# Mutating an antibody Fv against RNA-binding protein 41

The surface that this antibody covers on RNA-binding protein 41 spans a helical face, neighbouring strands and the loops around them. It mixes aromatic and aliphatic side chains with polar and charged ones.

Target sequence: MVLYLKNLSPRVTERDLVSLFARFQEKKGPPIQFRMMTGRMRGQAFITFPNKEIAWQAFHLINGYKLHGKILVIEFGKNKKHSDLHAASLRSSATENTTKTSGS

Starting design: VH: QVQLVQSGAEVKKPGASVKVSCKVSGYTFKYILIHWVRQAPGKGLEWMGGFILGADLTIYAQKFQGRVTMTEDTSTDTAYMELSSLRSEDTAVYYCATLGTNPEYYGGTSPWGRGTLVTVSS VL: QSALTQPPSASGSPGQSVTISCTGTSSEIGSSNYISWYQQHPGKAPKLMIYEVSKRPSGVPDRFSGSKSGNTASLTVSGLQAEDEADYYCSSFVTSEPRYVFGTGTKVTVL

Residues are numbered sequentially along each chain, not by an antibody convention. Heavy CDR-H1 and CDR-H2 cover target Trp56, Phe59, His60 and Phe76, while CDR-H3 reaches target Asn63 through Tyr65. The light chain meets helical residues, including target Arg23, Gln57 and Leu61. All structures here are computational predictions, and all outcomes are computed from their interfaces rather than measured. Each mutant is compared with the working design, the best so far, which is initially the starting design.

## 1. Light E97R

Next to the working design, the light E97R mutant is predicted to bind about equally well. Light Glu97 in CDR-L3 only grazes target Glu53, and arginine finds no lasting partner. Reversing the charge near an acid creates no salt bridge here, and the mutation is not kept.

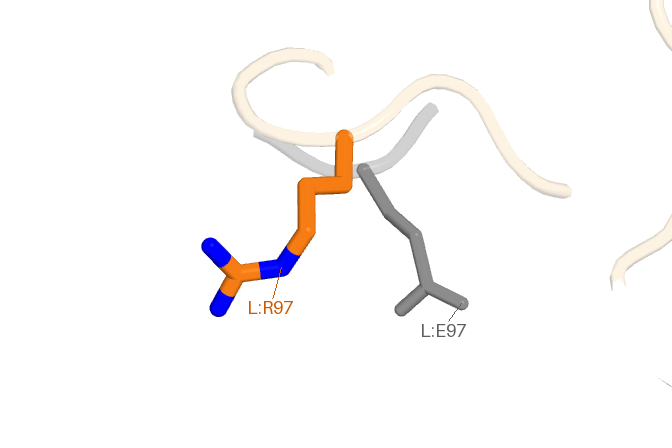
Light E97R, with the old side chain gray and the new one orange; target residues, blue in other close-ups, are too distant to be drawn. In every panel, a dashed line is a polar contact in that particular model; a bond that most other predictions lack is treated as absent in the text.

## 2. Heavy I59Y/N102R

Heavy I59Y/N102R yields a far looser predicted binder and is dropped. In CDR-H2, heavy Tyr59 rests against target Glu53 and Trp56 as isoleucine does. In CDR-H3, heavy Asn102 hydrogen-bonds to the backbone of target Leu61 and Asn63, whereas arginine keeps only the bond to Leu61. Heavy Glu104 also loses target Ile71. A short amide may fit this backbone better, although the two mutations are not separated.

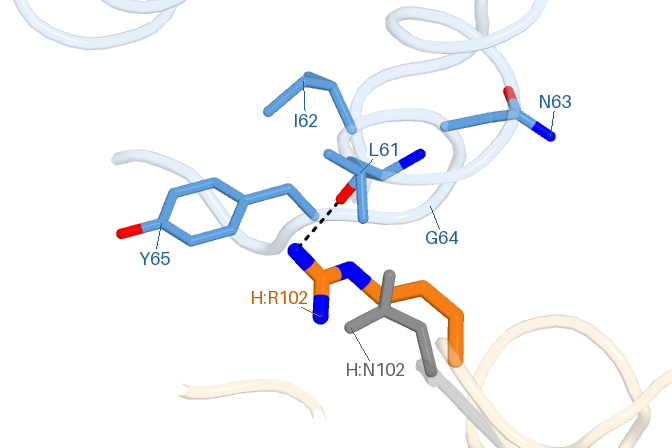
Heavy N102R beside target Leu61 through Tyr65, with the old binder laid onto the new pose.

## 3. Heavy Y31E/T58S

With heavy Y31E/T58S, predicted engagement with the target fades sharply. Heavy Glu31 in CDR-H1 keeps the tyrosine's contacts with target Phe59, Glu75 and Phe76, backbone hydrogen bond included. Heavy residue 58 only brushes target Trp56 either way, but framework heavy Trp47 loses that tryptophan. An acid beside aromatic rings and another acid is plausibly costly, though T58S may contribute. Neither is kept.

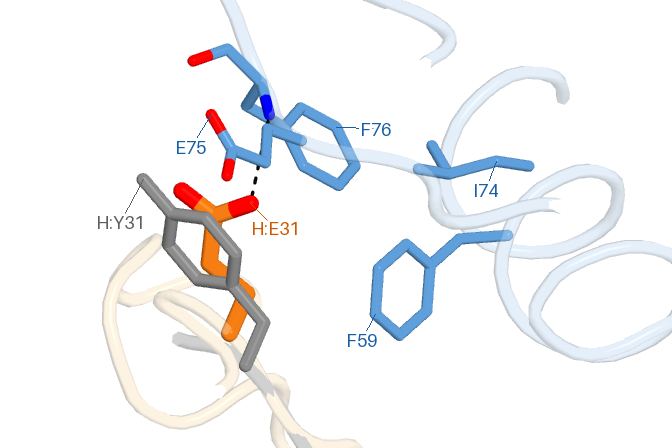
Heavy Y31E with target Phe59, Ile74, Glu75 and Phe76.

## 4. Heavy E104Y

Taken alone, heavy E104Y is expected to bind much less tightly than the working design. Heavy Glu104 in CDR-H3 lies against target Ile71, while tyrosine scarcely reaches target Gly64 and Ile71. Packing also lapses between heavy Lys30 and target Glu75, and between heavy Asn102 and target Tyr65. The bulky ring may disturb how the loops sit, and glutamate stays.

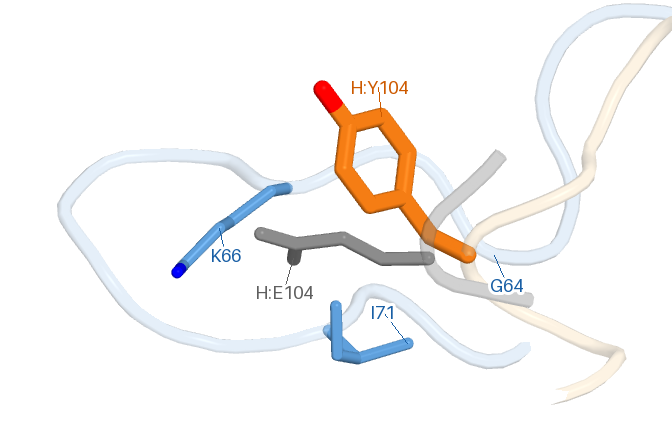
Heavy E104Y with target Gly64, Lys66 and Ile71.

## 5. Heavy G50M

Compared with the working design, heavy G50M is predicted to bind far worse. The backbone of heavy Gly50 in CDR-H2 hydrogen-bonds to target Trp56. The mutant cannot be placed reliably on the target, so its contacts are unknown, but methionine probably takes up room that the tryptophan needs. Glycine stays.

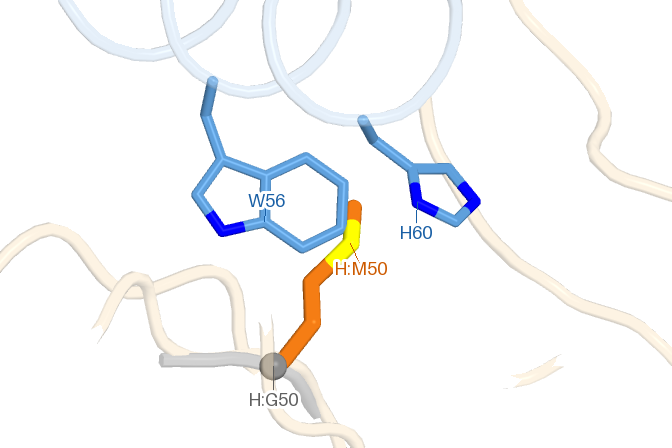
Heavy G50M laid onto the earlier pose, near target Trp56 and His60.

## 6. Heavy H35T

Applied to this binder, heavy H35T loosens modelled binding and is discarded. Heavy His35 in CDR-H1 touches target Trp56 and His60 and hydrogen-bonds to the latter. Threonine holds neither, probably because it is too short, and heavy Trp47 again loses target Trp56.

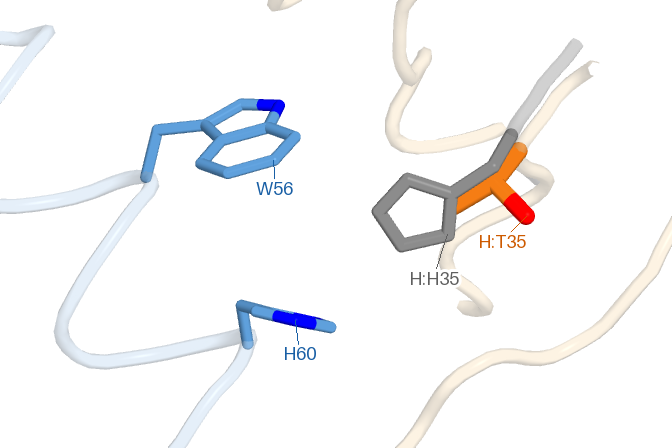
Heavy H35T with target Trp56 and His60.

## 7. Heavy L57F/N102L

The heavy L57F/N102L mutant's predicted engagement falls steeply. Heavy Leu57 in CDR-H2 nestles among target Met1, Lys52, Trp56 and Phe76, and heavy Asn102 bonds to the target backbone. No dependable arrangement emerges for the mutant. Phenylalanine might crowd the first site, and a leucine side chain cannot hydrogen-bond at the second, but either could be responsible. Both are dropped.

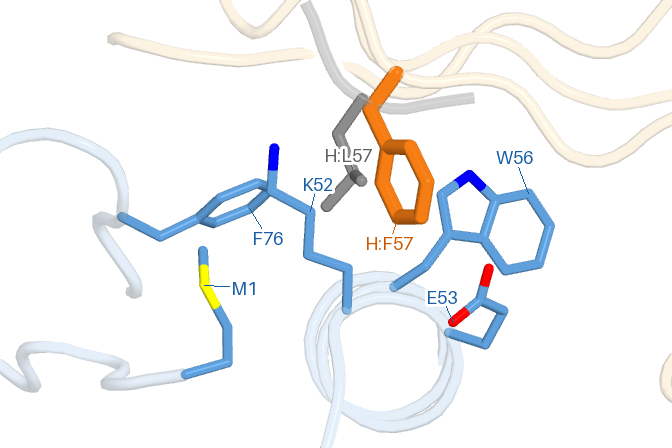
Heavy L57F with target Met1, Lys52, Glu53, Trp56 and Phe76.

## 8. Heavy T98I

On its own, heavy T98I is expected to bind about as tightly as the working design. Neither side chain at this CDR-H3 position holds a contact with the target. Elsewhere, heavy Tyr105 gains target Ile71 and heavy Phe29 loses target Val73, changes that may offset each other. The working design stands.

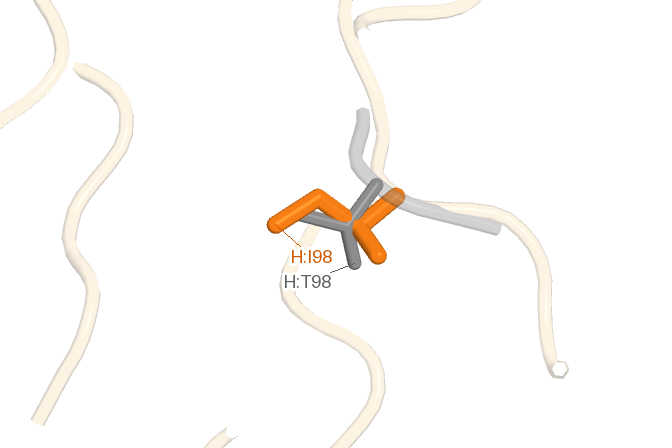
Heavy T98I, with no target residue near enough to be drawn.

## 9. Heavy L99S

Next to the working design, heavy L99S shows far worse computed binding. Heavy Leu99 in CDR-H3 only skims target His60, whereas serine hydrogen-bonds to it. However, the binder shifts: heavy Phe29 picks up target Asn63, Gly64 and Ile71, heavy Lys30 stops packing against target Glu75, and heavy Thr101 and Asn102 lose their bonds to the backbone of target His60 and Leu61, respectively. Leucine, which stays, may support the loop's shape in a way that a new hydrogen bond cannot replace.

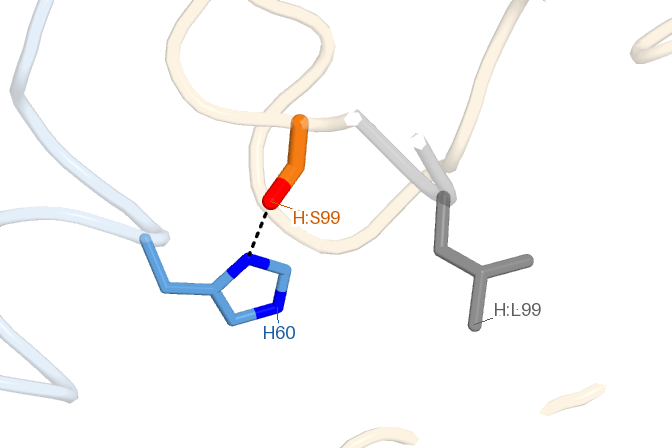
Heavy L99S beside target His60, with the old binder laid onto the new pose.

## 10. Heavy I59Q/light Y34H

Heavy I59Q/light Y34H yields a predicted binder roughly equivalent to the working design and is not adopted. Heavy Gln59 keeps target Trp56 but loses Glu53. In CDR-L1, light His34 retains contact with target Leu61 and the hydrogen bond to target Arg23, though not the packing against that arginine. Heavy Phe29 gains target Ile71, heavy Leu57 loses target Trp56, and light Tyr100 loses its hydrogen bond to target His60. Together, these exchanges appear tolerable.

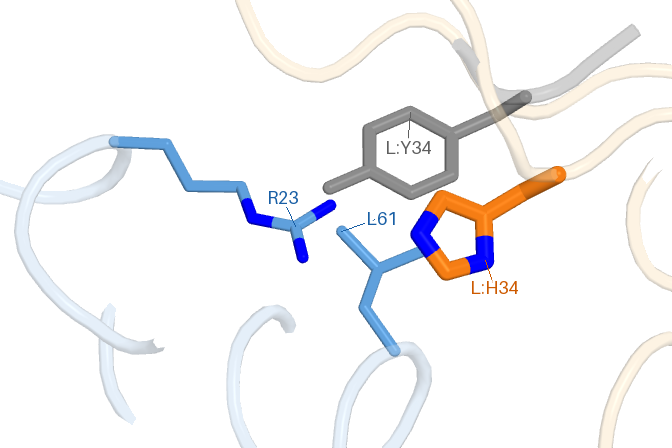
Light Y34H with target Arg23 and Leu61.

## 11. Heavy F29V/I32E

With heavy F29V/I32E, both in CDR-H1, modelled engagement weakens greatly. Heavy Phe29 leans on target Val73, a contact that valine lacks, while heavy residue 32 hardly meets target Phe59 in either form. The binder moves, and heavy Tyr31 loses its bond to the backbone of target Phe76. Lost bulk, added charge or both may unsettle the loop. The pair is dropped.

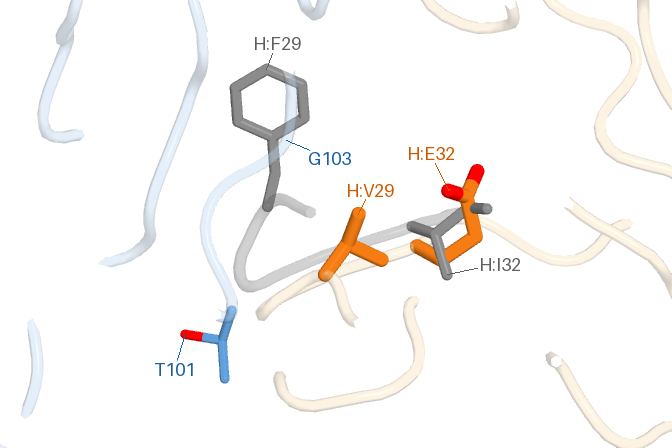
Heavy F29V/I32E near target Thr101 and Gly103, with the old binder laid onto the new pose.

## 12. Heavy Y105I

By itself, heavy Y105I is predicted to bind about as tightly as the working design. Isoleucine at this CDR-H3 position gives up the hydrogen bond to target Asn63, but still lies against target Asn63 and Gly64 and adds Ile71. The extra nonpolar contact may compensate. The mutation is not carried forward.

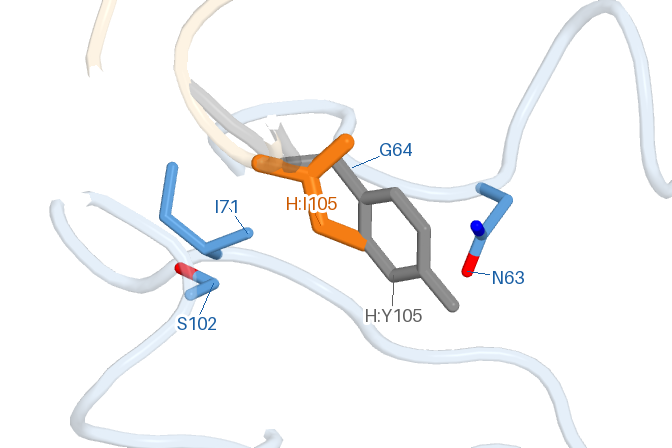
Heavy Y105I with target Asn63, Gly64, Ile71 and Ser102, the old binder laid onto the new pose.

## 13. Heavy Y31F/I59M

Next to the working design, heavy Y31F/I59M is predicted to bind better. Heavy Phe31 keeps target Phe59, Glu75 and Phe76 without the backbone hydrogen bond, and heavy Met59 keeps target Glu53 and Trp56. Heavy Thr101 gains contact with target Leu61. A less polar ring or a more flexible side chain may suit this aromatic surface, but the contacts do not show which matters. This mutant becomes the working design.

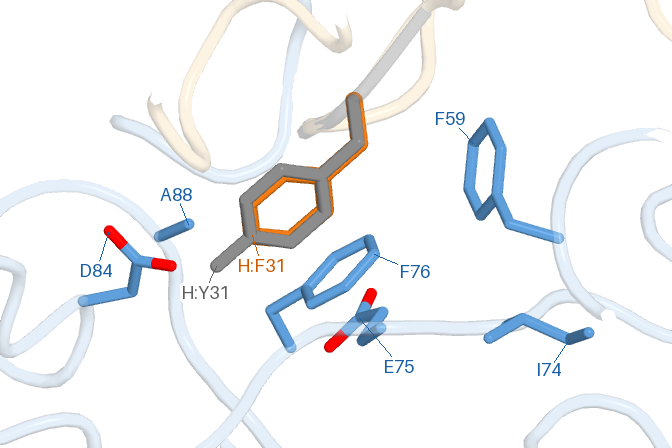
Heavy Y31F near target Phe59, Ile74, Glu75 and Phe76, with the old binder laid onto the new pose.

## 14. Heavy M59R/light E97R

Heavy M59R/light E97R yields a much looser predicted binder and is discarded. Heavy Met59 lies against target Glu53 and Trp56, light Glu97 has no stable partner, and the mutant's placement is too uncertain to assign contacts. Since light E97R alone changes little in the starting design, suspicion falls on a charged heavy Arg59 beside the tryptophan, although the arginines could act together.

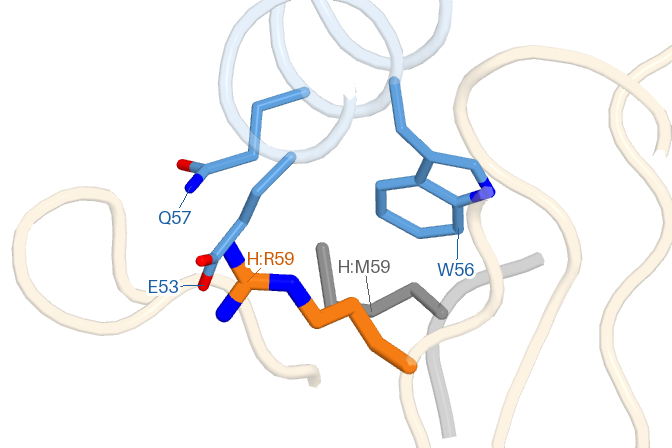
Heavy M59R laid onto the earlier pose, near target Glu53, Trp56 and Gln57.

## 15. Light Y100R

With light Y100R, predicted engagement with the target strengthens. Light Tyr100 in CDR-L3 both rests on target His60 and hydrogen-bonds to it, while arginine keeps only a hydrogen bond. These contacts do not explain the gain. The mutation joins the working design.

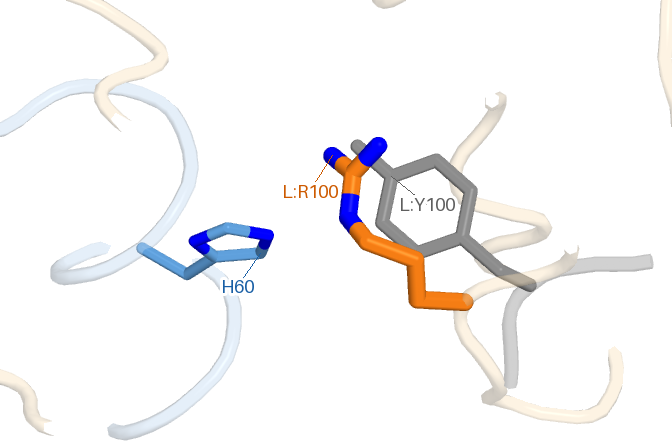
Light Y100R with target His60.

## The final design and what the target favors

The best design overall carries heavy Y31F/I59M and light Y100R. It is predicted to bind better than the starting design, and its interface is modelled with confidence.

Final design: VH: QVQLVQSGAEVKKPGASVKVSCKVSGYTFKFILIHWVRQAPGKGLEWMGGFILGADLTMYAQKFQGRVTMTEDTSTDTAYMELSSLRSEDTAVYYCATLGTNPEYYGGTSPWGRGTLVTVSS VL: QSALTQPPSASGSPGQSVTISCTGTSSEIGSSNYISWYQQHPGKAPKLMIYEVSKRPSGVPDRFSGSKSGNTASLTVSGLQAEDEADYYCSSFVTSEPRRVFGTGTKVTVL

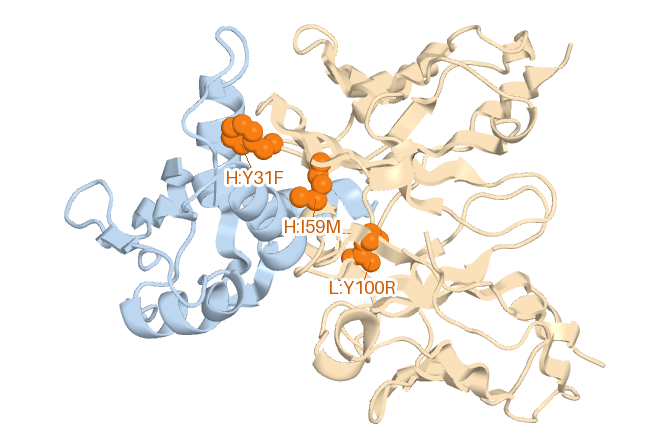
The final complex, with the target pale blue, the binder pale orange and side chains that differ from the start as orange spheres.

The predictions favor a close, largely nonpolar fit around target Trp56, Phe59 and Phe76, supplied by heavy Phe31, Leu33, Trp47, Ile52, Leu57 and Met59. An aromatic ring at heavy 31 and a flexible, uncharged side chain at heavy 59 do best, on evidence from paired mutations, while glycine at heavy 50 appears to leave needed room. Target His60 favors hydrogen-bonding partners with enough reach, namely heavy His35 and light Arg100. The neighbouring target backbone is held by the small polar heavy Thr101 and Asn102, with heavy Leu99 and Glu104 apparently helping to seat that loop.

Heavy 98, heavy 105 and light 97 tolerate the single mutations tried. The predictions argue against bulk at heavy 50, a large ring at heavy 104 and short polar replacements at heavy 35 or 99. More tentatively, they disfavor charge at heavy 31, 32 or 59, shrinking heavy Phe29, enlarging heavy Leu57 and replacing heavy Asn102.